# Reading a nanobody interface, swap by swap

The target, an EthD domain-containing protein from a Gammaproteobacteria bacterium: MAKYLFLAFTNPRSAAQEDEFNQWYTQNHVVDVLNVPGFVSARRFRLAPAQFPLADQAHTLRYLALYEMETDDPAATLREVVARVGTADMQYINAFDMDTLQASLFEEIMPLVQAREVQRPPRT

The starting binder, a nanobody of 113 residues: EVQLVESGGGVVQPGGSLRLSCVASRIPYGLAMMAWYRQTPGNQRDWLATILNGGYKDYADSVKGRFTVSRDNAKNTVYLQMNSLRPEDTALYYCRDGLTGYWGQGTLVTVSS

Co-folded model of the target and the binder:
């Protein structure tokens, strides 16, 4: 099976709802996504204060859900996610800002490489 | 490719009602994540309402209780029922497919006495 990263960049609807958003996302939404066949793991991240200095970067999406996905048919796997959106199998709450959601699927083109595997030996 | 066509706009008195329609064609995910927006001159498009595949609906505070989003999957159509209209509801109204990012052309609503 081919390996993918499914990345969901999200915001809470408001600052007042941020704790509710994070609790729901971690405790409920991640589980609902992982229940879709083909999803194998999940991690969540918050936009860090320190950023790489590039011009014209808005950094408007403050949260990232990173899912590993393994499937022979990624389009069909994603269609199953879409089929579940808003149903009992994947319920949403008002604290989630649906308007700013961005999602992307990336195909693995290089396997995991650890830094220690590629360190150069010291010069003598 | 996706096509979204809004209709049902027009001129209405304050307190009146209108029902907007958005007919979709070539929409690869069906009506799974559909939304309504509006825009006044010189401003960004404002989100109003979203409807999801399972019937979950959410609304902007400015329209909650007055506007209702719904759909008819057999007709590939999403609706926006607008009640208790106010002069500040005057805008160009758009539907959007949230999964493909395509926009309709818009339909004009004018609320004036």
């Amino acid at each position: 099976m081919a390996k993918y990263l499914f990345l969901a960049f999200t915001n809470p609807r408001s600052a007042a709802q941020e704790d509710e958003f994070n609790q729901w996302y971690t405790q409920n939404h991640v589980v609902d996504v992982l229940n879709v066949p083909g999803f194998v793991s999940a991690r969540r991240f918050r936009l860090a204060p320190a950023q790489f200095p590039l011009a014209d970067q808005a950094h408007t999406l403050r949260y990232l859900a990173l899912y590993e996905m393994e499937t022979d048919d990624p389009a069909a796997t994603l269609r199953e996610v879409v089929a579940r959106v808003g149903t009992a199998d994947m319920q949403y709450i008002n604290a989630f800002d649906m308007d700013t959601l961005q999602a992307s699927l990336f195909e693995e083109i290089m396997p995991l490489v650890q830094a220690r595997e590629v360190q150069r030996p010291p010069r003598t | 490719e996706v096509q979204l066509v809004e209709s049902g706009g027009g001129v209405v008195q304050p307190g009146g009602s209108l029902r907007l329609s958005c007919v979709a064609s070539r929409i690869p995910y069906g009506l799974a994540m559909m939304a309504w927006y509006r825009q006044t001159p010189g401003n960004q498009r404002d989100w109003l309402a979203t409807i999801l595949n399972g019937g979950y609906k959410d609304y902007a505070d400015s329209v909650k209780g007055r506007f209702t989003v719904s759909r008819d999957n057999a007709k590939n159509t999403v609706y926006l029922q607008m009640n208790s209209l106010r002069p500040e509801d005057t805008a160009l109204y758009y539907c959007r497919d949230g999964l493909t990012g395509y926009w309709g052309q818009g339909t004009l609503v004018t609320v004036s006495s």

The target surface of interest includes helical residues, among them Val82, Ala83, Met98 and Asp99, and loop residues such as Arg13, Val85 to Thr87 and Tyr92 to Asn94. Numbering runs sequentially along each chain rather than following an antibody scheme. All structures and binding outcomes here are computed predictions, not measurements.

Each mutant is compared with the working design, the best one so far. Swaps are always in the binder.

## The binder's CDR2 loop

We begin with tyrosine 56 to arginine and aspartate 58 to tyrosine. The starting binder has no reliable placement on the target, so neither old residue has known partners. The predicted effect on affinity is detrimental. The mutant is also unplaced, leaving no contacts to interpret.

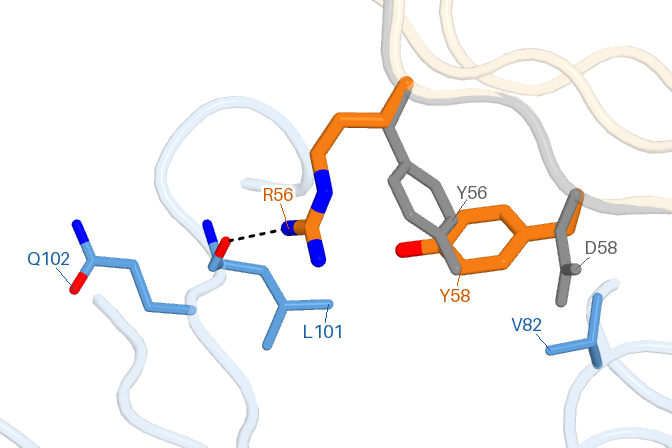
Tyrosine 56 to arginine and aspartate 58 to tyrosine near target Val82, Leu101 and Gln102, with old side chains gray, new ones orange and target residues blue. Only one of the repeated predictions is pictured each time, with dashes for its possible hydrogen bonds; the text goes by what most predictions agree on, which may be fewer bonds.

Next comes asparagine 53 to tryptophan, again with no known partners. There is reason to expect weaker binding. The large ring brings no settled pose.

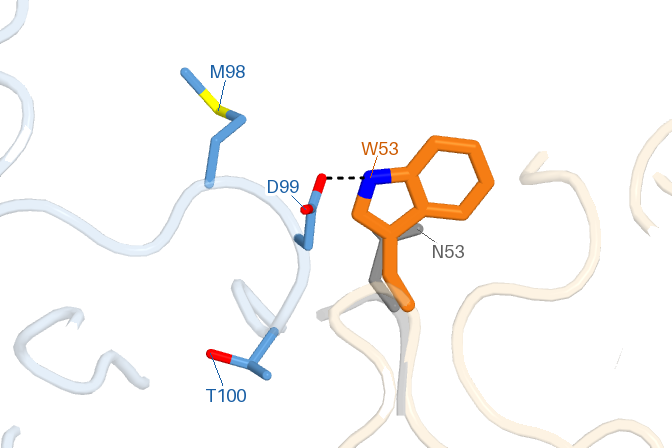
Asparagine 53 to tryptophan, with target Met98, Asp99 and Thr100.

Now take glycine 54 to tyrosine and tyrosine 56 to serine, two residues without assigned contacts. Given these swaps, the model expects diminished binding. Placement remains uncertain, and so does the cause.

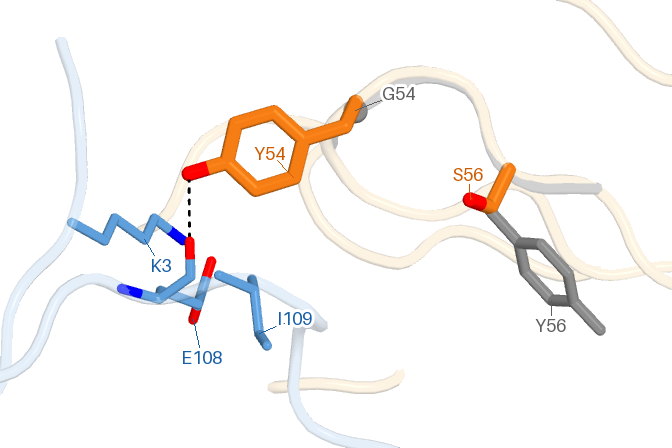
Glycine 54 to tyrosine and tyrosine 56 to serine, with target Lys3, Glu108 and Ile109.

Glycine 55 to lysine and aspartate 58 to serine make the same unplaced loop more positive. The pair produces looser predicted binding, still without a dependable pose. The starting sequence remains the working design.

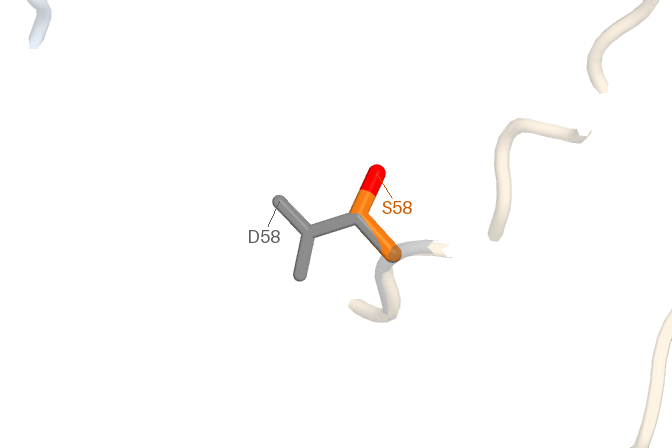
Aspartate 58 to serine, with no target residue near enough to draw.

## CDR2 together with CDR3

Consider glycine 55 to alanine and, in CDR3, glycine 98 to arginine. Neither glycine has an established contact. These swaps leave the predicted hold on the target far tighter, and both are carried forward. The binder now has a defined pose. Its Ala55 only grazes target Gly86, while its Arg98 hydrogen-bonds to the backbone of target Met98, Asp99 and Leu101. Arginine can donate to several carbonyl oxygens at once, making it the likelier contributor, though this mutant cannot separate the two.

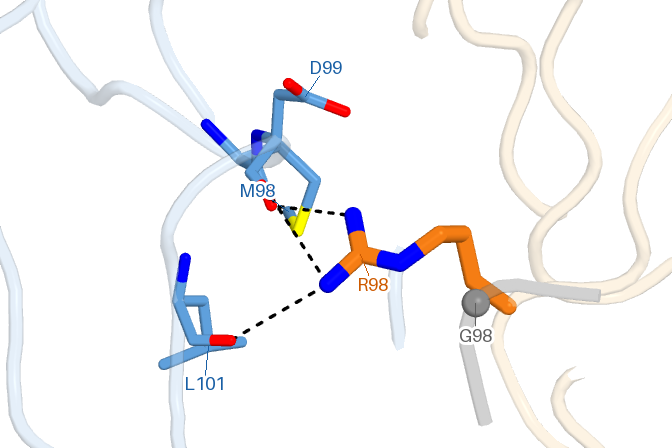
Glycine 98 to arginine, with target Met98, Asp99 and Leu101.

The next mutant has leucine 52 to isoleucine and asparagine 53 to glycine. Leu52 rests against target Val85, Gly86, Tyr92 and Met98, and Asn53 hydrogen-bonds to the backbone of target Val82 and Val85. Relative to the working design, it is predicted to bind far worse. The defined pose disappears. Glycine has no amide side chain to make those bonds, but isoleucine's different branching could also matter.

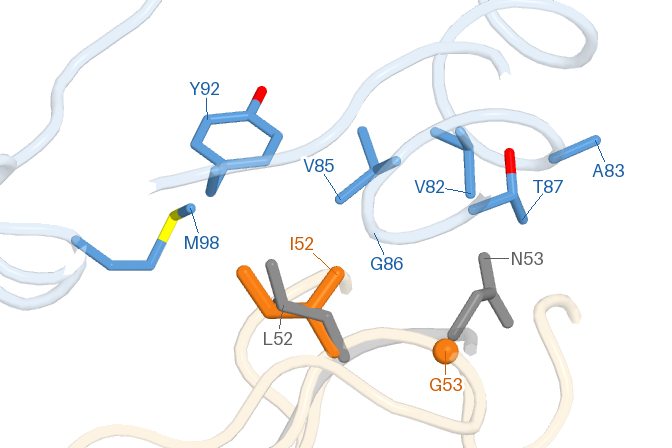
Leucine 52 to isoleucine and asparagine 53 to glycine, with target Val82, Val85, Gly86, Tyr92 and Met98.

Now try leucine 52 to valine with aspartate 58 to glutamine. Leu52 sits as before, and Asp58 forms a salt bridge with target Arg13 and a hydrogen bond with target Asn94. The expected effect on affinity is beneficial, and both swaps join the working design.

Val52 keeps contact with target Val85 and Met98. Gln58 lies against target Arg13 and bonds to the backbone of target Phe96 and Met98. Binder Tyr56 gains contacts with target Gly86, Ile93 and Met98, while binder Tyr29 and Lys57 lose theirs with target Val82 and Asn94, respectively. Perhaps the smaller valine lets the loop resettle while the longer glutamine reaches new partners, but neither is tested alone.

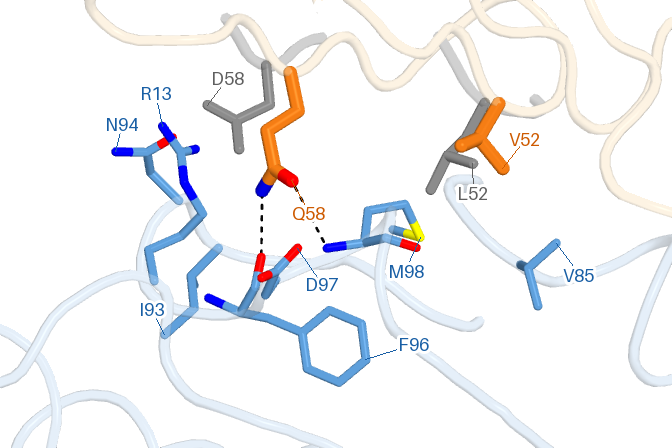
Aspartate 58 to glutamine and leucine 52 to valine, with target Arg13, Val85, Asn94, Phe96 and Met98.

Arginine 98 to asparagine is a single swap. At this stage the arginine adds a salt bridge with target Asp99 to its backbone bonds. There is reason to expect much weaker binding. The mutant has no reliable pose, which suggests that a short, neutral amide cannot replace arginine's reach and charge.

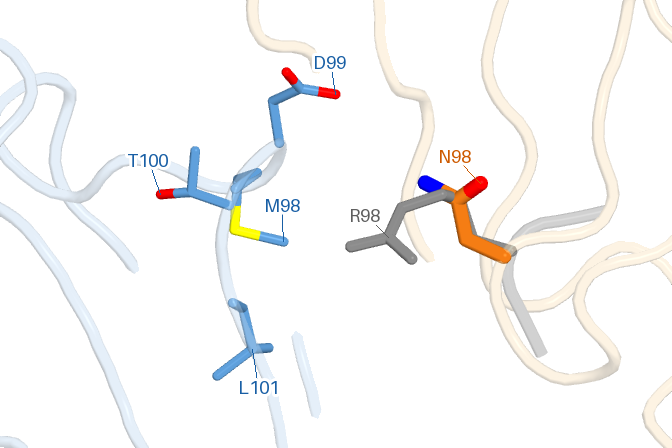
Arginine 98 to asparagine, with target Met98, Asp99, Thr100 and Leu101.

## Along the target from Tyr92 to Leu101

Tyrosine 56 to phenylalanine removes just a hydroxyl. The tyrosine contacts target Gly86, Tyr92, Ile93 and Met98 and hydrogen-bonds to the Ile93 backbone. Given this swap, the model expects improved binding, and Phe56 is kept. The ring still meets target Tyr92, Ile93 and Met98. Binder Tyr29 regains target Val82, and Gln58 adds a bond to the target's Asn94 backbone. Possibly the hydroxyl's bond does not repay the cost of taking it out of water, or it constrains how the ring sits.

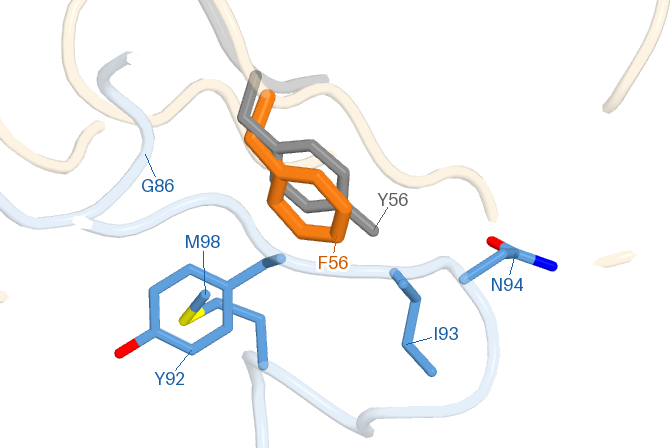
Tyrosine 56 to phenylalanine, with target Gly86, Tyr92, Ile93, Asn94 and Met98.

Next we pair phenylalanine 56 to tyrosine with tyrosine 59 to tryptophan. Phe56 occupies the patch just described, and Tyr59 bonds through its own backbone to target Arg13. Compared with the working design, the pair produces far looser predicted binding. Tyr56 recovers its earlier contacts and Trp59 keeps the backbone bond, but Gln58 loses target Asn94 and Arg98 loses its close packing with target Asp99. The hydroxyl probably explains part of the drop, and tryptophan's bulk may add to it.

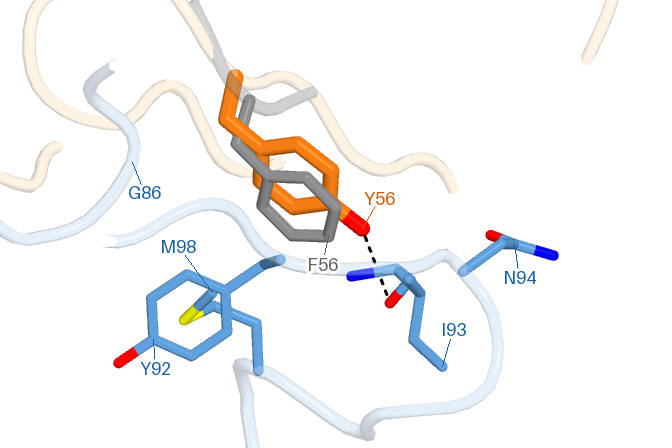
Phenylalanine 56 to tyrosine, with target Gly86, Tyr92, Ile93, Asn94 and Met98.

Alanine 55 to lysine comes with arginine 98 to asparagine. The alanine skims target Gly86, and the arginine engages target Met98, Asp99 and Leu101. These swaps leave the modelled hold far looser. Lys55 only brushes target Gly86 and Thr87, Asn98 finds no lasting partner, and binder Tyr37 loses its packing with target Asp99. Since Asn98 alone was costly earlier, it is the likely cause.

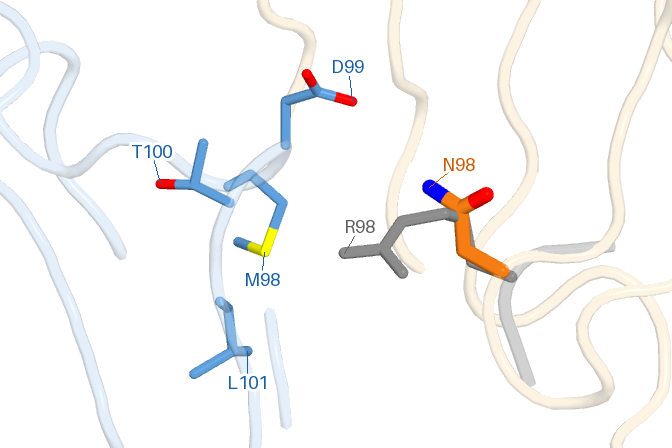
Arginine 98 to asparagine, with target Met98, Asp99, Thr100 and Leu101.

Now consider glutamine 58 to glutamate and tyrosine 59 to phenylalanine. Gln58 touches target Arg13 and bonds to the backbone of target Asn94, Phe96 and Met98, while Tyr59 has its backbone bond to Arg13. Relative to the working design, predicted binding is far worse. Phe59 preserves its bond, but Glu58 keeps only the one to Met98 and sits near the negative target Asp97. Binder Arg98 also loses target Leu101, and Tyr37 loses its packing with Asp99. Charge repulsion and the missing amide donor are plausible causes, though Phe59 may contribute.

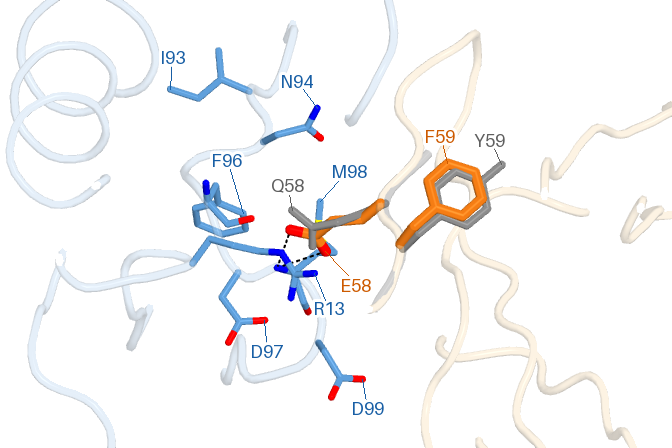
Glutamine 58 to glutamate and tyrosine 59 to phenylalanine, with target Arg13, Asn94, Phe96, Asp97 and Met98.

## Around target Val82 and Met98

Take tyrosine 29 to arginine, in CDR1, with arginine 98 to tyrosine. Tyr29 leans on target Val82, and Arg98 has its salt bridge and backbone bonds. The predicted effect on affinity is strongly detrimental. Arg29 makes no persistent contact. Tyr98 touches and hydrogen-bonds to target Asp99 but supplies neither the charge nor the backbone bonds. Either loss could be responsible.

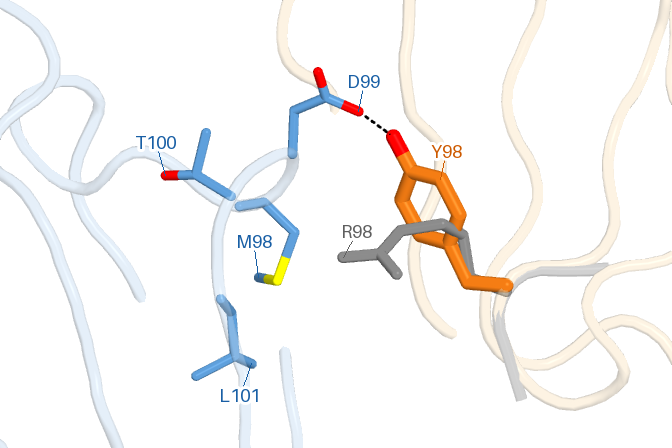
Arginine 98 to tyrosine, with target Met98, Asp99, Thr100 and Leu101.

Valine 52 to leucine is combined with asparagine 53 to glycine. Val52 meets target Val85 and Met98. Asn53 now bonds to the backbone of target Val82, Ala83 and Val85 and rests on Thr87. There is reason to expect much weaker binding. Leu52 adds contacts with target Gly86 and Tyr92, but Gly53 makes only glancing ones. The extra packing apparently cannot replace the asparagine's bonds, and leucine may carry a cost of its own.

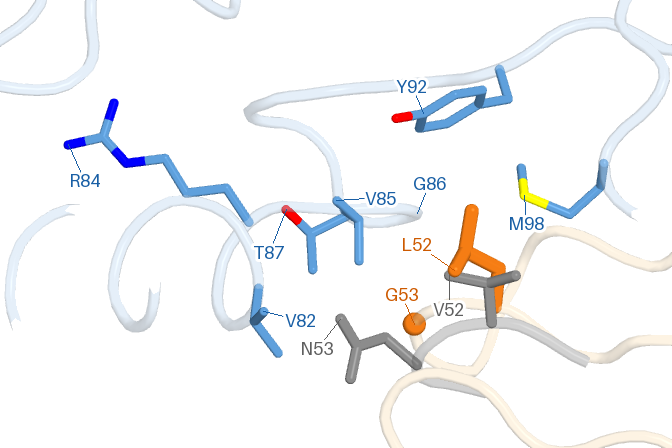
Valine 52 to leucine and asparagine 53 to glycine, with target Val82, Val85, Gly86, Thr87, Tyr92 and Met98.

Another mutant has asparagine 53 to glycine and arginine 98 to alanine. The old residues bond to separate stretches of target backbone, around Val82 and Asp99. Given both swaps, the model expects greatly diminished binding. No settled pose remains, consistent with removing two anchors at once.

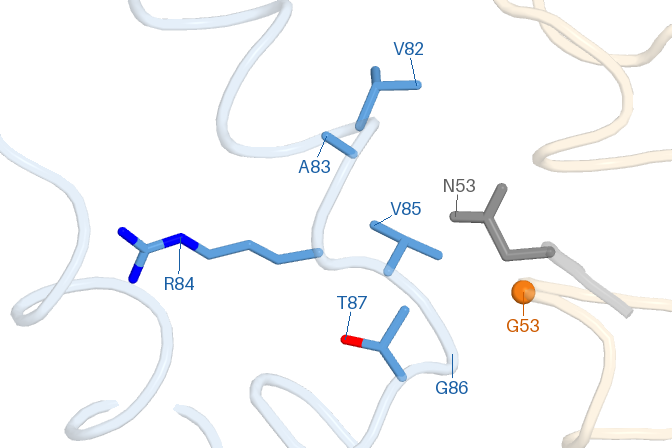
Asparagine 53 to glycine, with target Val82, Ala83, Val85 and Thr87.

Threonine 50 to phenylalanine enlarges a residue that lightly touches target Met98 and Asp99. It produces looser predicted binding. Phe50 does press against both, but binder Tyr37 and Arg98 lose their packing with Asp99, and Arg98 loses its bond to the Met98 backbone. The ring seems to crowd out more useful contacts.

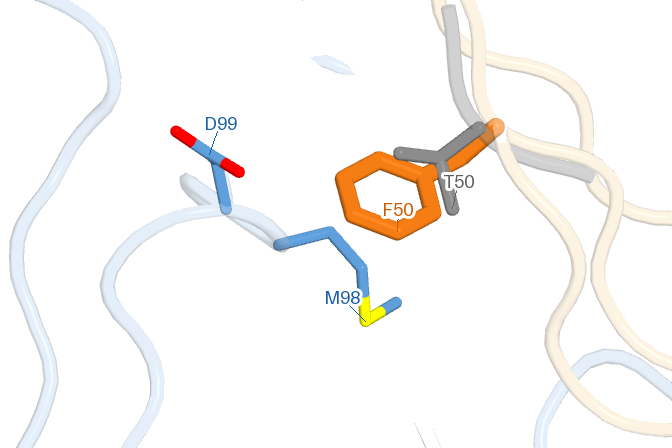
Threonine 50 to phenylalanine, with target Met98 and Asp99.

Phenylalanine 56 to tyrosine and glutamine 58 to aspartate restore two starting residues. Phe56 lies against target Tyr92, Ile93 and Met98, and Gln58 bonds to the neighbouring backbone. The pair leaves the predicted hold far looser. Tyr56 again bonds to target Ile93, and Asp58 regains its Arg13 salt bridge and its bond to Asn94. These appear to be a poor exchange for a hydroxyl-free ring and glutamine's backbone bonds.

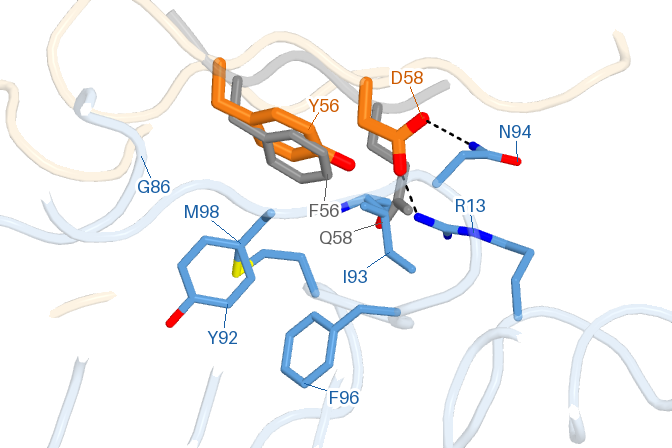
Phenylalanine 56 to tyrosine and glutamine 58 to aspartate, with target Arg13, Tyr92, Ile93, Asn94, Phe96 and Met98.

## The whole interface

The best design overall carries Val52, Ala55, Phe56, Gln58 and Arg98. It has a confidently modelled interface and is predicted to bind far better than the start.

Its sequence: EVQLVESGGGVVQPGGSLRLSCVASRIPYGLAMMAWYRQTPGNQRDWLATIVNGAFKQYADSVKGRFTVSRDNAKNTVYLQMNSLRPEDTALYYCRDRLTGYWGQGTLVTVSS

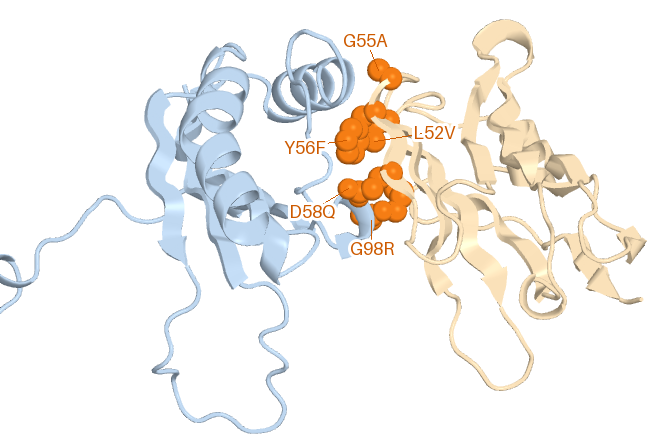
The whole final complex, with the target pale blue, the binder pale orange and side chains that differ from the start as orange spheres.

The predictions favor a binder that reaches the target's backbone with hydrogen-bond donors. Arginine at binder position 98 has the most direct support, bonding around target Met98 to Leu101 and pairing with Asp99. Asparagine at 53 serves target Val82, Ala83 and Val85, and glutamine at 58 serves Asn94, Phe96 and Met98, though both are favored mainly on the evidence of paired swaps.

Between these anchors, the predictions favor nonpolar side chains around target Met98: phenylalanine at 56 and, less certainly, valine at 52, alongside the original Met33. Binder Tyr29 and Leu99 cover target Val82. In the framework, Tyr37 and Trp47 meet target Asp99, and Asp61 pairs with target Arg13.

The predictions disfavor replacing Arg98, restoring the hydroxyl at 56 or putting a bulky ring at 50. Glycine at 53 and an acid at 58 also look best avoided. On this surface, an added contact is a poor bargain if it disturbs the anchoring bonds to the target's backbone.